# Designing a minibinder for a plasmid stabilization protein

The starting design is an 82-residue minibinder that lays two helices and their connecting loop against a mostly helical face of its target, a plasmid stabilization protein from Betaproteobacteria.

Target sequence: MSQQLCRVEYALDAREDLIRLSMFHQDNLELANHILFVISDGIDLLKKHPLVGRQLPNGLRELVISHGSTGYLARYQYDELANLVLVLAIKHQREVDYH

Starting design: MSEKRKAIEILINMIKIWLKMLDTEEAFAVILAFIKKLAKKYGIDTEDFDFDEENEEDGYERHRRAMERLLEKLEEKLEEEQ

Backbone model:
Amino acid sequence: MSQQLCRVEYALDAREDLIRLSMFHQDNLELANHILFVISDGIDLLKKHPLVGRQLPNGLRELVISHGSTGYLARYQYDELANLVLVLAIKHQREVDYH
Amino acid sequence: MSEKRKAIEILINMIKIWLKMLDTEEAFAVILAFIKKLAKKYGIDTEDFDFDEENEEDGYERHRRAMERLLEKLEEKLEEEQ
């Protein structure tokens, strides 16, 4: 039993992103709950595989969480010394900068 | 009625997910407020959720227990919605 799972914590902005993504479907509570589950389950992968996300500039990483024909992106950092994943932001994959 | 029962079940599942995912005082405070707002929107009585009856010194523990109490109250309400 020497395997050590990473701790996963959510910064304030990431927690607000979870609420925002759920509230997008506030008239469909079942869908909102399903989205929350999909994101939380996808992020749980980082407990065993904190380096699975693709590398971004400034020491950040990005995890793709797929859900059917759509998906979510989670930006995070991994602190090897603390064995800690800090999730910094979450967005819908199709949230594109229009300008 | 059936819509209210379904809403209660979904809120219970959301709380269970957040209790698993989040463990800071600020996280629970924000999420507790959000869940109370959703409950009110679906006609679920939130008076049971405003009790701060315990003199807990640890703000994290106070908020976590509030979330757990909310879960218990929703489970009780689910049984009443037959």

The binder's first helix sets I10, M14, I17 and W18 along a strip formed by target L29, E30, N33, L36 and F37. Its loop reaches target Y10, R15 and S40, and its second helix meets target R15, I19, M23, Q26 and L29. All structures and binding effects here come from computation, not experiment. Each design is made from, and compared with, the best design so far.

## 1. K6->A

Swapping K6->A leaves predicted binding about the same. In the binder's first helix, K6 forms a salt bridge with target E30, which alanine cannot make. The variant's placement is uncertain, but the bridge appears dispensable. The starting design stays.

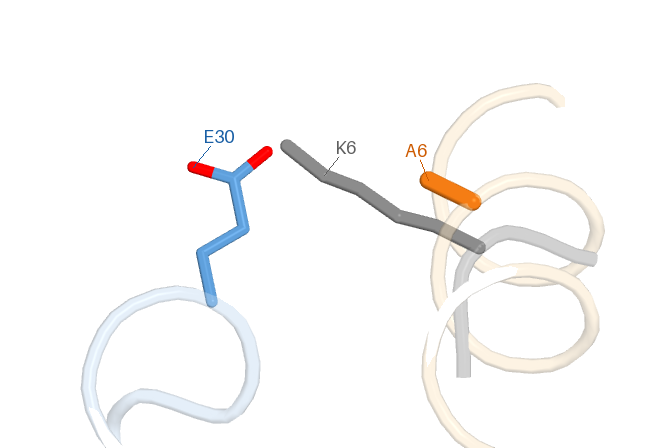
K6->A beside target E30, with the old side chain gray, the new one orange and target residues blue, as in all close-ups. Here and below, any dashes link polar atoms that lie close in one sampled model; the description keeps to bonds found in a majority of the models.

## 2. M21->Y

With M21->Y, predicted binding is weaker. The binder's loop methionine lies against target Y10 and S40. A rigid ring may fit there less easily than a flexible chain, though no reliable pose confirms this. M21 is kept.

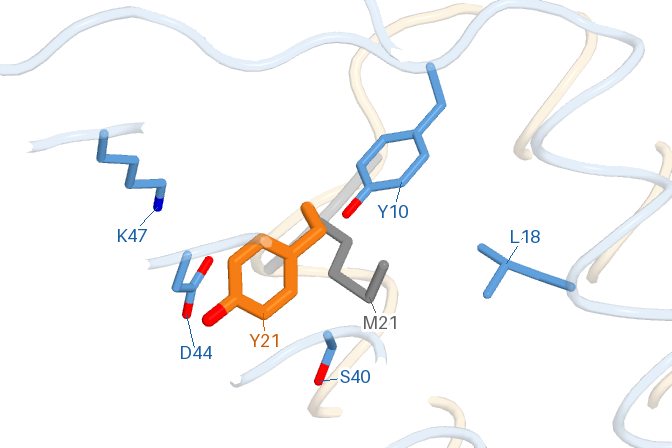
M21->Y laid onto the earlier design's pose, near target Y10, L18, S40, D44 and K47.

## 3. A27->V

Predicted binding is essentially unchanged by A27->V. In the binder's second helix, alanine rests against target R15, while valine only grazes L12, R15 and I19. Elsewhere, binder N13 gains a hydrogen bond to target N33 and W18 reaches target L18, but Y42 loses its bond to the target's Q26 backbone. The swap is not retained.

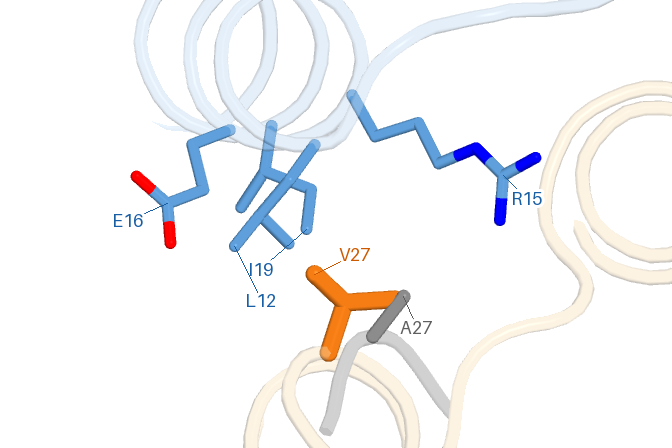
A27->V near target L12, R15, E16 and I19, with the old binder laid onto the new pose.

## 4. W18->H

The swap W18->H weakens predicted binding. Tryptophan in the binder's first helix leans on target L36. Histidine is smaller and more polar, so it probably covers this greasy surface less well, though the variant cannot be placed with confidence. W18 stays.

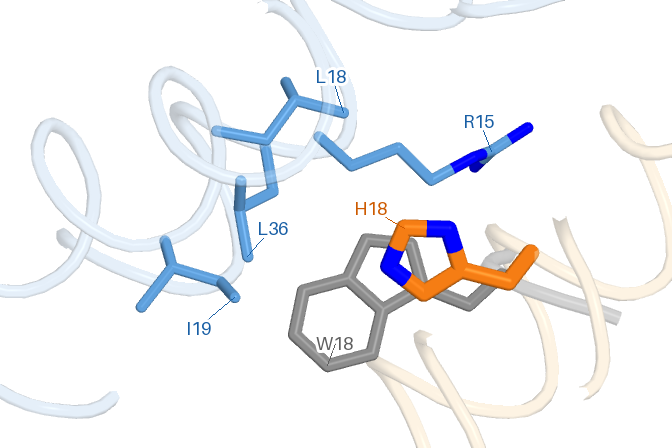
W18->H among target R15, L18, I19 and L36.

## 5. M14->N

Predicted binding is weaker with M14->N. Binder M14, one turn before W18, lies across target N33 and L36. The new pose is unreliable, but a short amide is plausibly a poor substitute for a long nonpolar chain beside leucine. The swap is dropped.

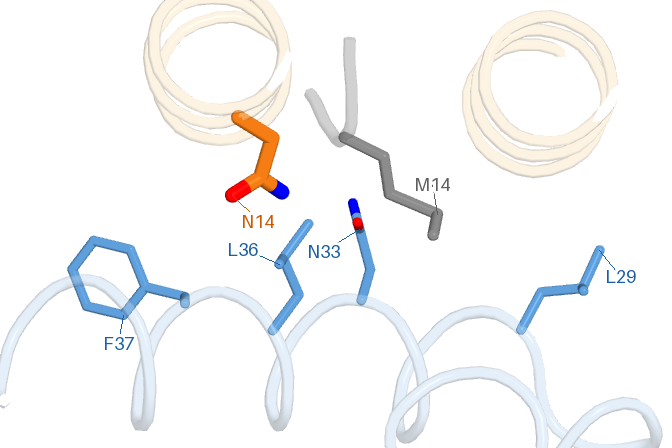
M14->N facing target L29, N33, L36 and F37.

## 6. Y42->N

Y42->N makes no clear difference to predicted binding. This tyrosine in the binder's second helix touches target L29 and hydrogen-bonds to the Q26 backbone. Asparagine's contacts are uncertain, but the ring seems inessential here. The starting design remains the best design so far.

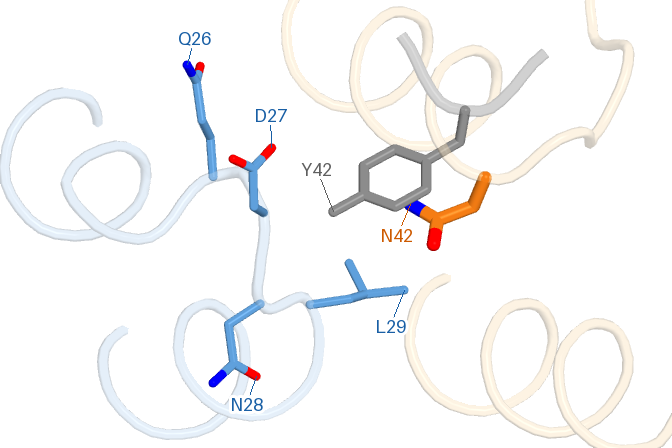
Y42->N beside target Q26, D27, N28 and L29.

## 7. K41->R

Predicted binding holds level with K41->R. Lysine in the binder's second helix only brushes target Q26 and D27, whereas arginine forms a salt bridge with D27. Binder Y42 meanwhile loses its bond to the Q26 backbone, perhaps offsetting the gain. K41 is kept.

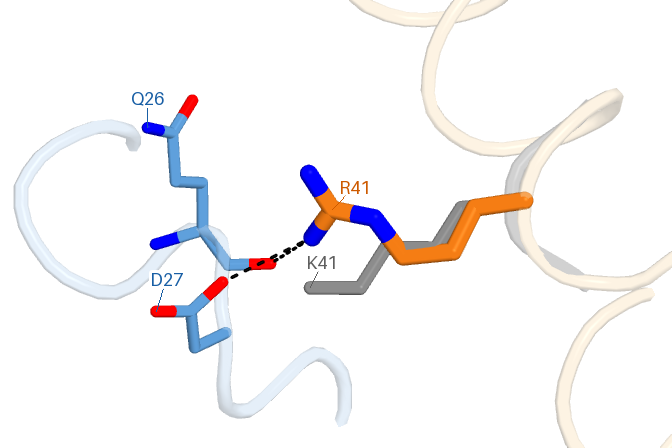
K41->R near target Q26 and D27, with the old binder laid onto the new pose.

## 8. A27->Q

With A27->Q, predicted binding is much stronger. Where alanine rested on target R15, glutamine hydrogen-bonds to E16 and lies against I19. The pose shifts: binder W18 gains target L18, I19 and S22, while M21 leaves target S40 and Y42 loses its bond to the Q26 backbone.

Glutamine seems to suit this mixed surface by offering both reach and a polar tip, which valine lacks. The better-seated tryptophan may also contribute. This becomes the best design so far.

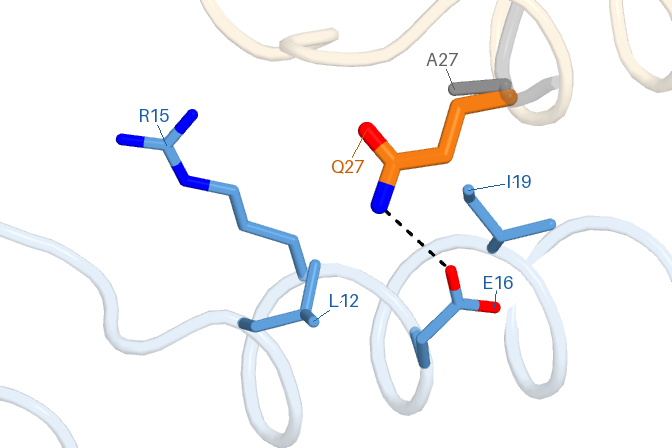
A27->Q near target L12, R15, E16 and I19, with the old binder laid onto the new pose.

## 9. W18->F

W18->F gives weaker predicted binding. Binder W18 now spans target L18, I19, S22 and L36, but phenylalanine reaches only L36. Binder Q27 also loses its hydrogen bond to target E16. Together with the histidine result, this suggests the site needs the breadth of tryptophan's fused rings. W18 stays.

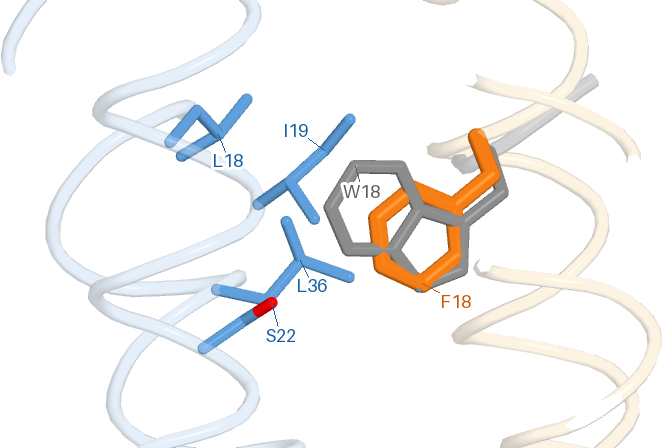
W18->F among target L18, I19, S22 and L36.

## 10. D23->L

Predicted binding is stronger after D23->L. In the current pose, the binder's loop aspartate forms a salt bridge with target R15. Leucine gives that up but still lies against the arginine, which gains hydrogen bonds from binder Q27 and the L22 backbone. Binder W18 loses touch with target S22, and L22 with target I19.

Removing the salt bridge may free R15 to pair with these other partners. The swap is carried forward alongside A27->Q.

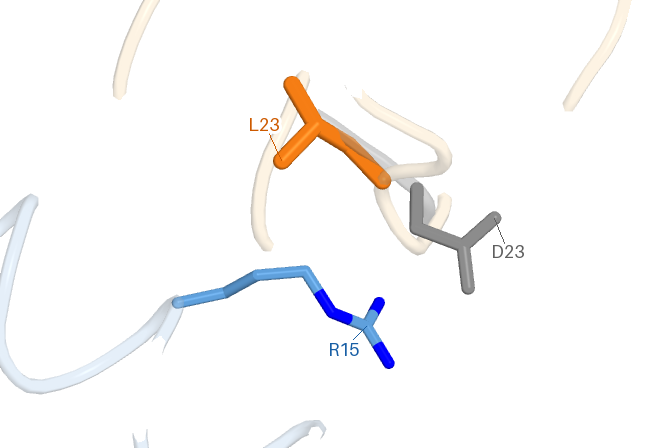
D23->L beside target R15.

## 11. M21->Y

On this background, M21->Y makes predicted binding much weaker. Binder M21 now sits against target Y10 and L18. Tyrosine keeps both contacts and adds a hydrogen bond to Y10, but binder Q27 loses its bond to target R15. The ring may displace the loop enough to disturb that pairing, although the contacts hardly explain so large a drop. Methionine is kept.

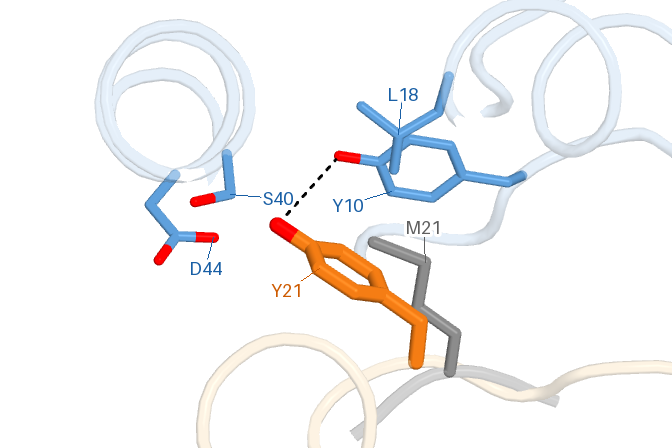
M21->Y near target Y10, L18, S40 and D44.

## 12. I17->V

Predicted binding stays about the same with I17->V. Valine in the binder's first helix touches target L36 and F37 just as isoleucine does, and binder N13 also comes against F37. Either branched nonpolar residue appears adequate, and I17 stays.

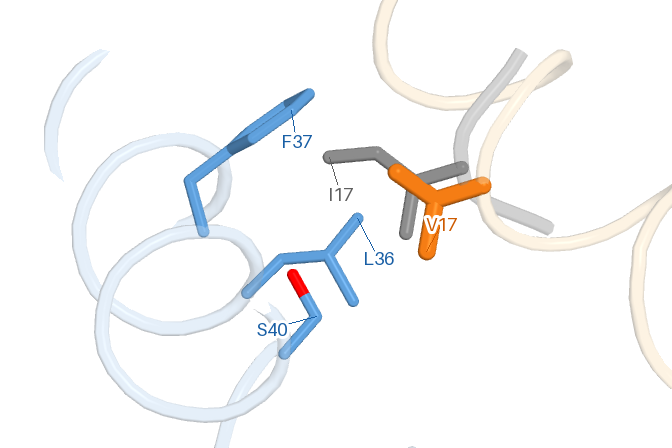
I17->V facing target L36, F37 and S40.

## 13. L22->P

The swap L22->P has little effect on predicted binding. This binder loop residue hydrogen-bonds to target R15 through its backbone, and proline preserves the bond. Binder Q27 loses its own bond to R15 without evident cost, so that bond alone is unlikely to explain the tyrosine result at position 21. Proline is not adopted.

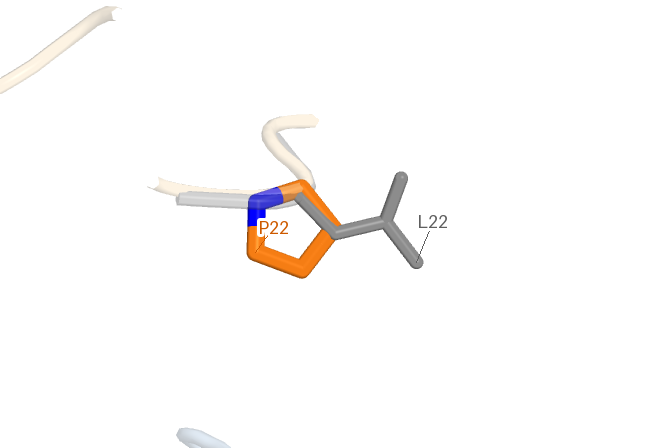
L22->P, with no target residue close enough to be drawn.

## 14. I31->M

Predicted binding is much weaker with I31->M. Isoleucine in the binder's second helix fits against target I19 and M23, while methionine merely skims M23. Binder L11 also loses contact with target L29. A compact, branched side chain probably fills this spot and supports the neighboring packing better than a flexible one. I31 stays.

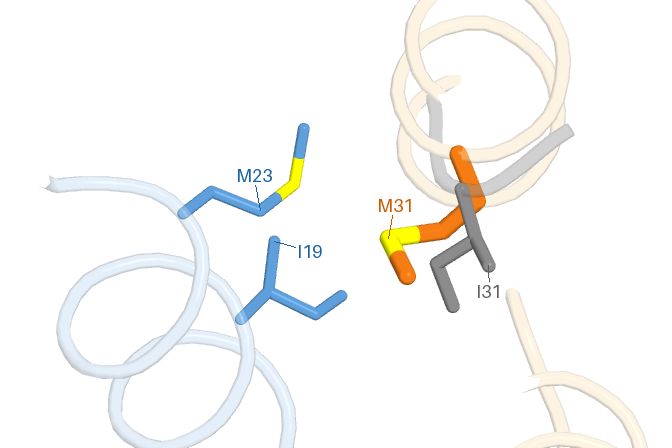
I31->M beside target I19 and M23.

## 15. Q27->Y

Q27->Y leads to much weaker predicted binding. Binder Q27 hydrogen-bonds to target R15 and E16 and lies along E16 and I19. No dependable pose emerges for tyrosine, but its bulky ring probably cannot reproduce the amide's fit. Glutamine is retained.

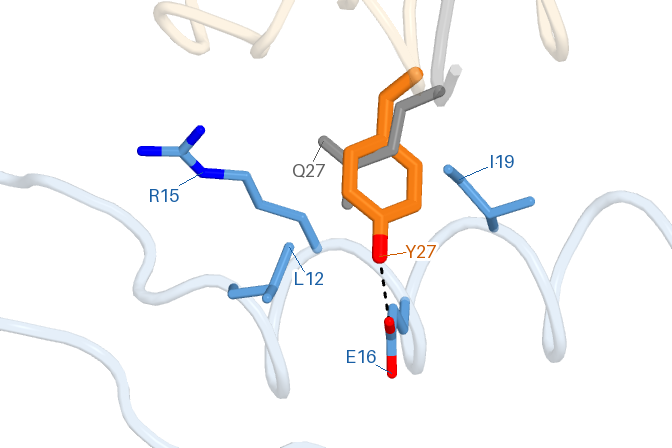
Q27->Y among target L12, R15, E16 and I19.

## 16. L22->D

With L22->D, predicted binding is stronger. The binder loop keeps its backbone hydrogen bond to target R15, and the changes appear nearby. Binder K20 gains a salt bridge with target D44, and M21 comes against R15 as L23 leaves it. Aspartate makes no side-chain contact of its own, so it may act indirectly by adjusting the loop. This becomes the best design so far.

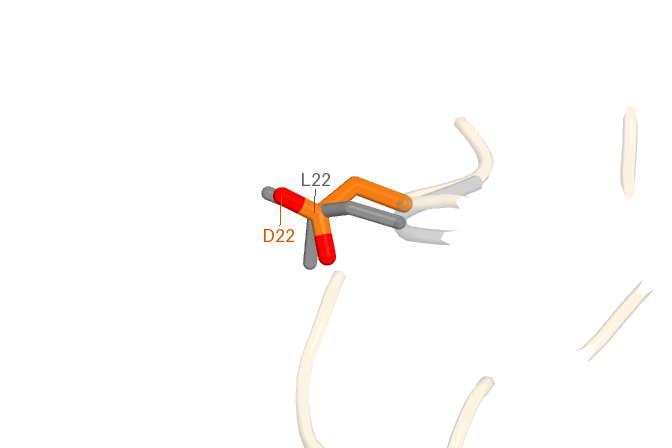
L22->D, with no target residue near enough to be shown.

## 17. N13->T

Predicted binding is weaker after N13->T. Asparagine in the binder's first helix hydrogen-bonds to target N33, which the shorter threonine scarcely reaches. The bridge from binder K20 to target D44 also disappears, and L23 replaces M21 against target R15. The amide may help hold the helix in position, and N13 is kept.

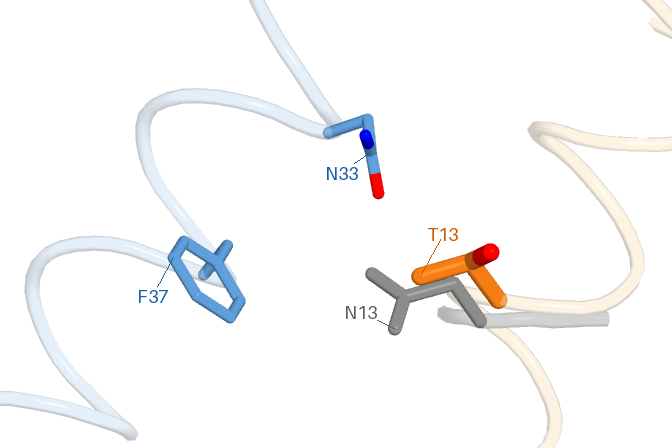
N13->T near target N33 and F37.

## What this target wants from a binder

The best design overall is design 16, which combines A27->Q, D23->L and L22->D. Its modelled interface is confident, and its predicted binding is much stronger than that of the starting design.

Final design: MSEKRKAIEILINMIKIWLKMDLTEEQFAVILAFIKKLAKKYGIDTEDFDFDEENEEDGYERHRRAMERLLEKLEEKLEEEQ

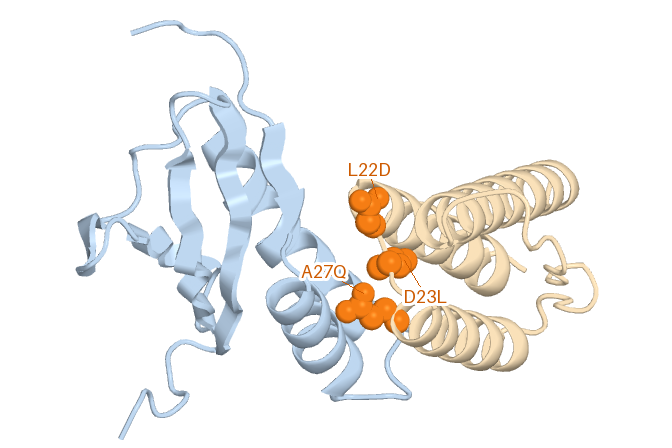
The final complex, with the target pale blue, the binder pale orange and side chains that differ from the start as orange spheres.

The predictions favor a nonpolar core on the binder: tryptophan at 18 across target L18, I19 and L36, methionine at 14 over N33 and L36, and isoleucine at 31 against I19 and M23. Binder position 21 prefers flexible methionine beside target Y10, and position 17 accepts isoleucine or valine.

Around that core, they favor well-placed amides, with binder Q27 meeting target R15, E16 and the L12 backbone, and binder N13 meeting target N33. In the binder loop, they prefer leucine at 23 and aspartate at 22, with the backbone bonded to target R15 and neighboring K20 paired with target D44.

They argue against smaller rings at binder position 18, asparagine at 14, threonine at 13, methionine at 31 and tyrosine at 21 or 27. The outlying swaps at binder positions 6, 41 and 42 change little on the starting design, and an added salt bridge or hydrogen bond does not by itself ensure stronger predicted binding.